Side-chain substitutions in a nanobody designed against a YlbF family regulator

The target is a YlbF family regulator from Phycisphaerae, or possibly one domain of it: MPVDTQQILSEAEKLGQLVATHPAVARFKDAQKAVAGDPEAGRLLQEFDRTLDALGRQEQAGMPVTDAQRMQLESLQTRISSHLKIKALNLAQVEFVDILRKVTQTIQAQVQGTGGGAAQPAPAPASKILM

The starting binder is a nanobody: EVQLVESGGGLVQPGGSLRLSCAASGFLFEFYYMSWVRQAPGKGLEWIGRIDFLGLTDYNPSLKSLVTISRDNSKNTLYLQMNSLRAEDTATYYCARDKNNYFPGLDPLDGLDYWGQGTTVTVSS

Modelled complex:
């Protein structure tokens, strides 16, 4: 029996509900709330991102990043790495991403197993290799 | 300019081991997440894993027991150790920089903004 797209989406919704009950998802959501509720965590992450982006542009422009600037980034990195809520979010996000990948791979395996034939190669990563 | 250059590919026998290297330049390598991705002939891209700036790794579950990613920030070099290689591990292997600079992205391929040209590994008797 051929299935329509709406049936597929209905099953996807049920799958999403199951994924949402996984303990890793709860840990990820709790860690997100903890970081969002900590203004110092937000400032550290923003400052690190902003500084890394600025120094990256400096180096691209042919101006070497100085030892002092590199130490500034290392200091921010150390403060972020020792922040308990940020650390918990990083670890929880790794677990969460792992589950989503397993789900995606399981779906892909079923589609490829049913098709079997001349699967076209994915485009070479030229759009992401162009540089 | 950002450059990523993979090396260490070649012909290897089934059951063998191989270590790939990726030389990075033109960016602050030690502060970025880096990934390995492969593409077997006639197949799509398969994300292998990533490593953060602290050395914490995250792997494709189907490959986790076969690979180890490491980095040497003093040499701006990313590594992929592969063991117990099989014919299906024949592929072009790419290193890539992740635009996410602390937290892993939800789609590991979507965050990869610069890629090397790849190194080819052939597993054959």
């Amino acid at each position: 029996m051929p299935v329509d797209t709406q049936q597929i989406l209905s099953e996807a919704e049920k799958l999403g509900q199951l994924v949402a009950t996984h303990p890793a998802v709860a840990r990820f959501k709790d860690a997100q709330k903890a970081v969002a509720g900590d203004p110092e965590a937000g400032r550290l992450l923003q400052e690190f991102d902003r500084t890394l982006d600025a120094l990256g542009r400096q180096e691209q422009a042919g101006m070497p990043v100085t030892d002092a600037q590199r130490m500034q980034l290392e200091s921010l990195q150390t403060r972020i790495s020792s922040h308990l809520k940020i650390k918990a979010l990083n670890l929880a996000q790794v677990e969460f991403v792992d589950i989503l990948r397993k789900v995606t791979q399981t779906i892909q395996a079923q589609v490829q197993g049913t098709g079997g034939g001349a699967a076209q190669p994915a485009p070479a990563p030229a759009s992401k290799i162009l540089m | 300019e950002v450059q990523l250059v993979e090396s260490g590919g070649g012909l290897v026998q089934p059951g063998g081991s191989l270590r790939l290297s990726c030389a990075a330049s033109g960016f602050l390598f030690e502060f970025y997440y880096m990934s390995w991705v492969r593409q077997a002939p006639g197949k799509g891209l398969e994300w292998i894993g990533r490593i953060d700036f602290l050395g914490l790794t995250d792997y494709n579950p189907s490959l986790k027991s076969l690979v180890t990613i490491s980095r040497d920030n003093s040499k701006n070099t990313l590594y992929l150790q592969m063991n117990s290689l099989r014919a299906e591990d024949t592929a072009t292997y790419y290193c890539a920089r992740d635009k996410n600079n602390y937290f892993p992205g939800l789609d590991p391929l979507d965050g990869l903004d610069y890629w090397g040209q790849g190194t080819t590994v052939t597993v054959s008797s």

The site is largely helical. In the starting design, the binder's CDR1 loop lies against target Phe48, Leu52 and Leu73, CDR3 meets the target helix bearing Asn90, and CDR2 reaches from target Gln77 to Arg101. All structures and outcomes here are computed predictions, and none has been measured. Numbering is sequential along each chain, not by an antibody scheme, and residues belong to the binder unless assigned to the target.

The F31I mutant is predicted to bind far worse than the starting design, which is the initial reference. Phe31 in CDR1 nestles among target Phe48, Leu52, Leu73, Glu74 and Gln77. With isoleucine the binder cannot be placed reliably, suggesting that a smaller, branched hydrophobe cannot replace the flat ring.

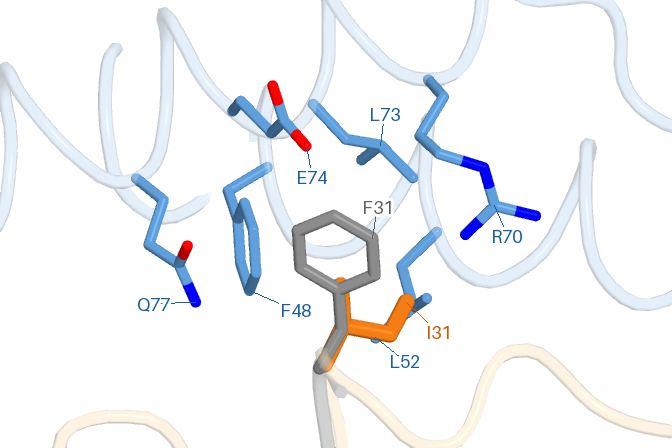
F31I is overlaid on the earlier pose, with the old side chain gray, the new one orange, and target residues including Phe48 and Leu73 blue. In every panel, a dashed line is a polar contact in that particular model; the text follows the consensus of the predictions, so the two can differ.

F53V+N101Q+Y102F+D110R roughly matches the reference in predicted binding and is not kept. Val53 still touches target Gln77, and Phe102 adds target Phe48 and Ile80. However, the pose shifts and contacts are lost, including that of Phe31 with target Leu52, so gains and losses may cancel.

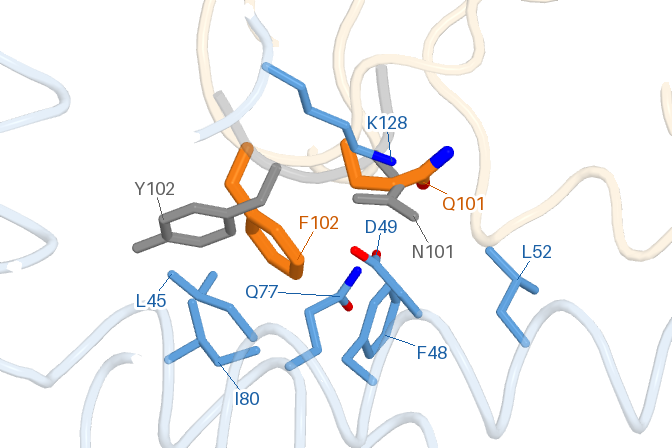
Y102F and N101Q are shown with target Leu45, Phe48, Leu52 and Ile80.

F31L+F53L+L106G+Y114P appears strongly unfavorable to modelled binding. No dependable pose emerges. Loss of the Phe31 ring is a plausible cause, although the rings that met target Gln77 and Met131 are removed too.

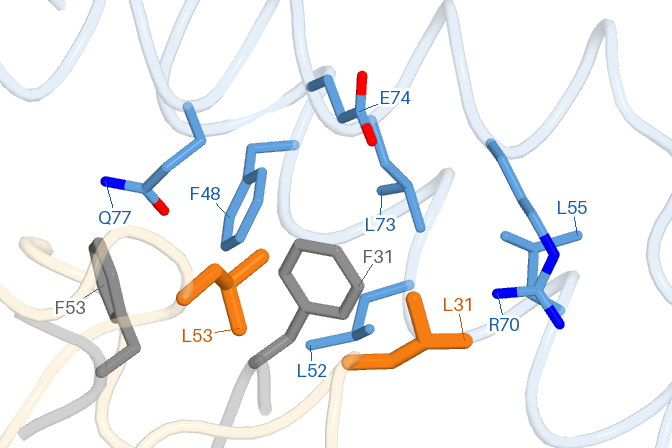
F31L and F53L are shown with target Phe48, Leu73 and Gln77.

Against the reference, E30W+F31S+Y32L+F103T is predicted to make a far poorer binder. It removes the charge that paired Glu30 with target Arg70, along with aromatic side chains in both CDR1 and CDR3. The resulting pose is too uncertain to apportion the damage.

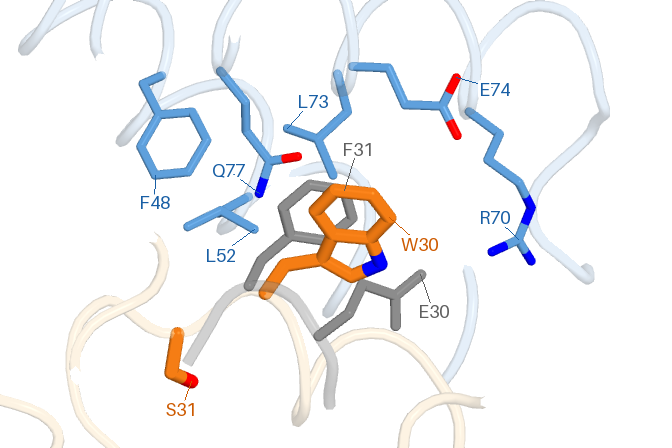
F31S and E30W are shown with target Phe48, Arg70 and Leu73.

The P108D mutant is predicted to bind better and becomes the reference. Pro108 in CDR3 only grazes target Arg101, whereas aspartate lies against it and forms a salt bridge. This charge pairing probably explains the gain, despite the loss of some CDR2 packing.

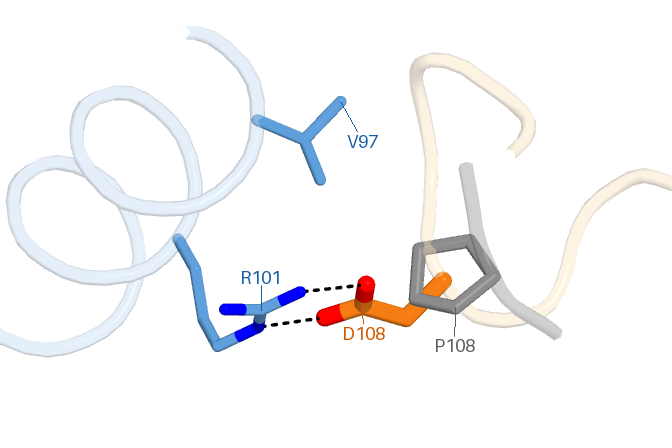
P108D is shown with target Val97 and Arg101.

G26K+F31L+Y32L+R50N falls far below the reference in predicted binding. Replacing Arg50 should relieve repulsion from target Arg101, but no credible pose results. Phe31 is again lost, here with the Tyr32 ring that rested on target Leu52.

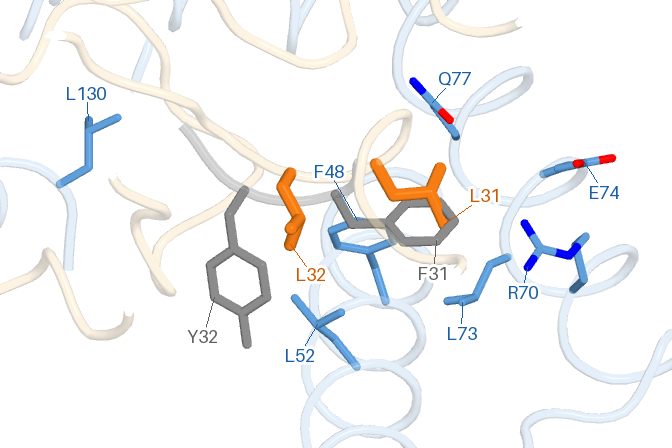
F31L and Y32L are shown with target Phe48, Leu52 and Leu73.

Y33I+F103L seems inconsequential for modelled binding and is not retained. Tyr33 had only a marginal contact with target Asn90. Leu103 keeps target Leu89 and Asn90 but no longer reaches target Leu45 or Ile86. Restored CDR2 packing may compensate for the smaller side chain.

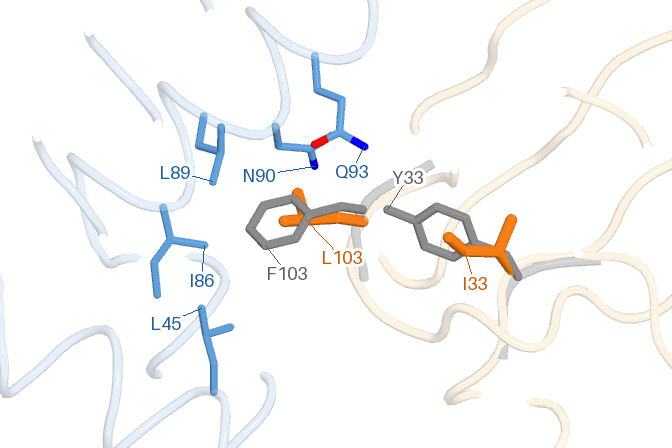
F103L and Y33I are shown with target Leu45, Leu89 and Asn90.

L28P is predicted to leave a far poorer binder. Leu28 in CDR1 sits against target Leu52, Leu55 and Val65, while proline merely brushes target Leu52 and Glu59. In this background, its short ring apparently fails to cover the hydrophobic patch.

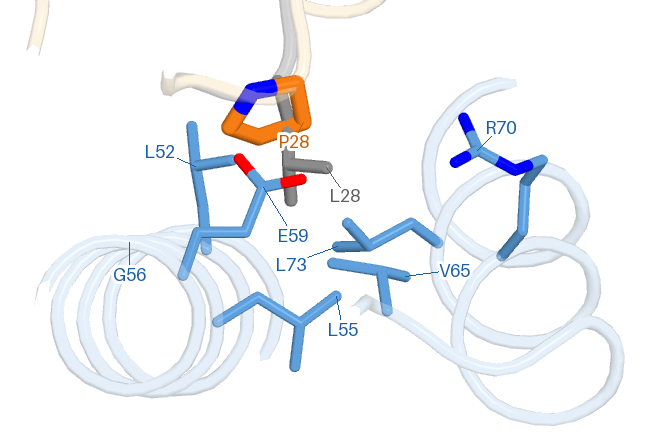
L28P is shown with target Leu52, Leu55 and Val65.

The F103P mutant is expected to bind about as well as the reference, which stays in place. Proline gives up the packing against target Leu45, Ile86, Leu89 and Asn90. The binder shifts, gaining a backbone hydrogen bond between Glu30 and target Gln77 and a contact between Phe53 and target Phe48, which may offset the loss.

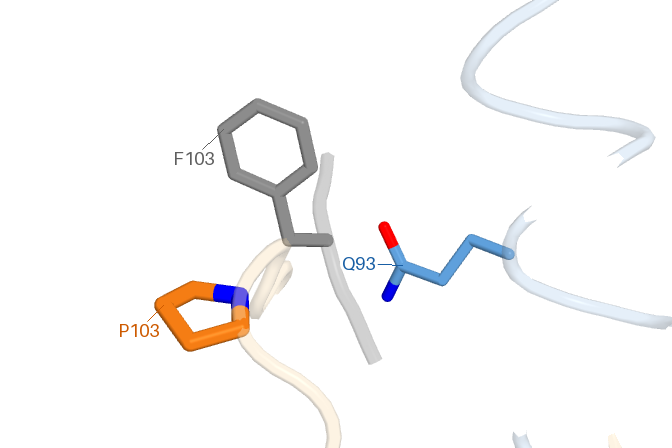
F103P is shown with target Gln93, the old binder overlaid on the new pose.

Y32R+F53S+N100S+F103L greatly underperforms the reference in predicted binding. Arg32 still meets target Leu52, and position 100 remains without a stable partner. Ser53 exchanges packing against target Gln77 for a hydrogen bond, and Leu103 retains only target Leu89. Since F103L was tolerated earlier, lost nonpolar bulk at 53 is a reasonable suspect, though it is not isolated.

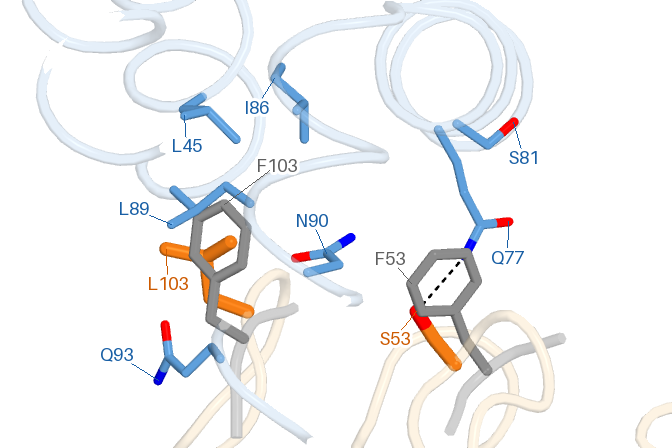
F103L and F53S are shown with target Gln77, Leu89 and Asn90.

Y32R+Y33A appears strongly favorable to modelled binding, and both substitutions enter the reference. Arginine suits this edge of the site, as its long chain preserves the contact with target Leu52 while its charged tip pairs with target Asp53. Ala33 has no lasting contact, but Phe31 and Phe53 gain interactions, and Arg50 no longer lies close to target Arg101. Either substitution, or both, could be responsible.

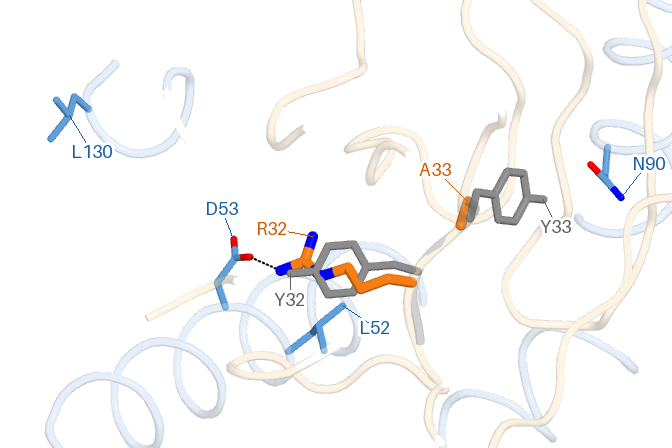
Y32R and Y33A are shown with target Leu52, Asp53 and Asn90.

F31Y+L56S+F103K+D108Y is predicted to yield a far poorer binder. Tyr31 hydrogen-bonds to target Glu74 but loses target Arg70 and Gln77, Ser56 is disengaged, and Lys103 only skims the helix. Tyr108 gains packing and a hydrogen bond but forfeits the salt bridge to target Arg101, and the bridge from Glu30 to target Arg70 also disappears. The new contacts seem not to repay these losses.

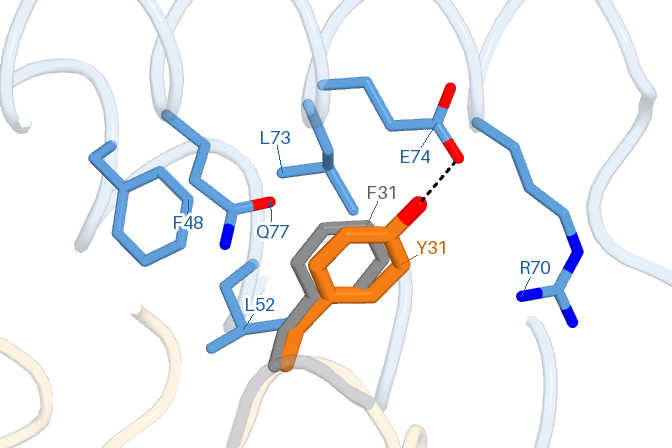
F31Y is shown with target Phe48, Arg70, Glu74 and Gln77.

The L28P mutant of the current reference is predicted to bind worse. Proline now rests on target Leu52 and Gly56 but loses target Leu55 and Val65, and Phe31 parts from target Arg70. Reduced hydrophobic coverage is again a likely cost.

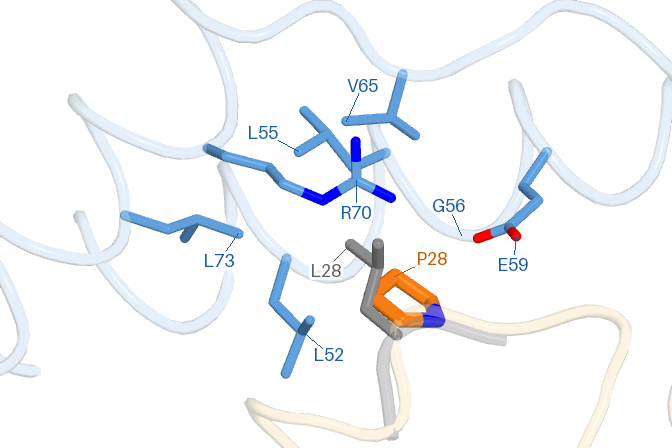
L28P is shown with target Leu52, Leu55, Gly56 and Val65.

L28P+F29P+F53V+Y102F outperforms the reference in predicted binding and replaces it. Phe102 lies against target Leu45, Phe48 and Ile80, a nonpolar surface suited to a ring without a hydroxyl. Val53 keeps the backbone hydrogen bond to target Gln77, Pro28 touches target Leu55, and Pro29 has no stable partner. Val2 and Phe27 gain target Glu59 and Asp52 hydrogen-bonds to target Asn90, although Arg32 loses its salt bridge. Because L28P alone is harmful, its companions presumably offset or alter its effect, but none can be credited individually.

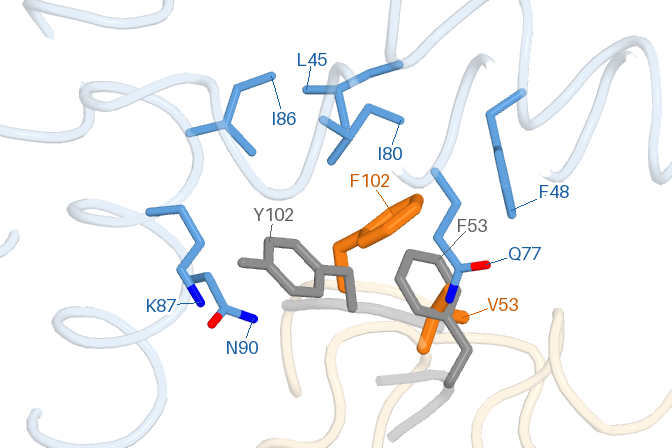
Y102F and F53V are shown with target Leu45, Phe48, Gln77 and Ile80.

R32G+N101H+D108T+D113E seems strongly unfavorable to modelled binding. His101 gains packing against target Phe48 and Leu52, and position 113 remains unengaged. However, Gly32 abandons target Leu52, Thr108 cannot pair charges with target Arg101, and Arg97 loses its salt bridge to target Glu59. These losses probably dominate.

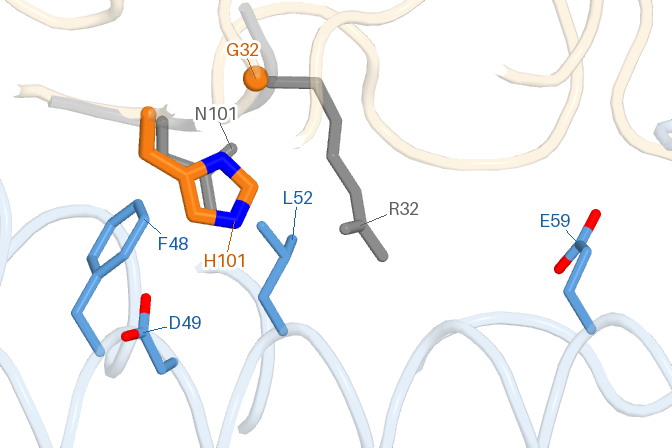
N101H and R32G are shown with target Phe48, Leu52 and Glu59.

F31Y+F102Y+F103L+P104F is predicted to leave a far poorer binder. In a shifted pose, Tyr31 leaves the phenylalanine's pocket and hydrogen-bonds to target Glu59, while Tyr102 bonds to target Asp49 and loses target Leu45 and Ile80. Leu103 takes over the backbone hydrogen bond to target Gln93, and Phe104 makes little contact. The new polar contacts appear to be a poor exchange for the lost packing.

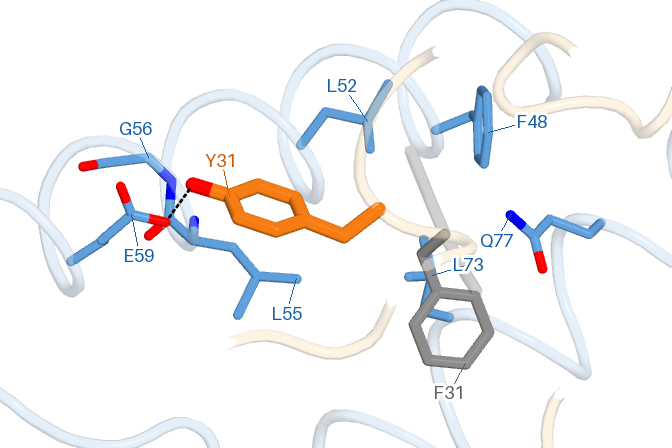
F31Y is shown with target Phe48, Leu55, Glu59 and Leu73.

The best design overall, predicted to bind far better than the start, carries L28P+F29P+Y32R+Y33A+F53V+Y102F+P108D: EVQLVESGGGLVQPGGSLRLSCAASGFPPEFRAMSWVRQAPGKGLEWIGRIDVLGLTDYNPSLKSLVTISRDNSKNTLYLQMNSLRAEDTATYYCARDKNNFFPGLDDLDGLDYWGQGTTVTVSS

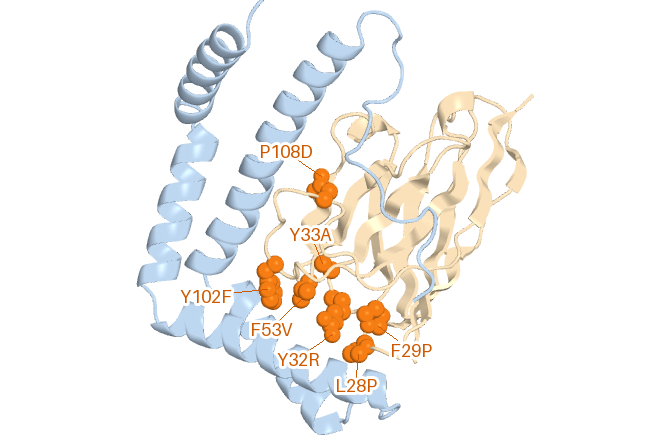
The final complex is shown with the target pale blue, the binder pale orange, and side chains that differ from the start as orange spheres.

The predictions favor a hydrophobic center flanked by complementary charges. At the center, they favor phenylalanine at 31 against target Phe48 and Leu73, supported in the best design by Phe102 on target Leu45 and Ile80, a nonpolar residue at 53 beside target Gln77, and Pro104 against target Gln93 and Val94. At the flanks, they favor aspartate at 108 facing target Arg101, the only gain traced to a single substitution, with Glu30 retained opposite target Arg70. Arg32 and Ala33 are favored as a pair, although the Arg32 salt bridge does not persist.

Position 103 is more tolerant than its packing suggests, accepting proline and, in one combination, leucine. The changes to avoid, on these predictions, are replacing Phe31, removing the charge at 108, and introducing Pro28 alone. Exchanging nonpolar packing for a side-chain hydrogen bond also repeatedly accompanies much weaker predicted binding, though always alongside other substitutions.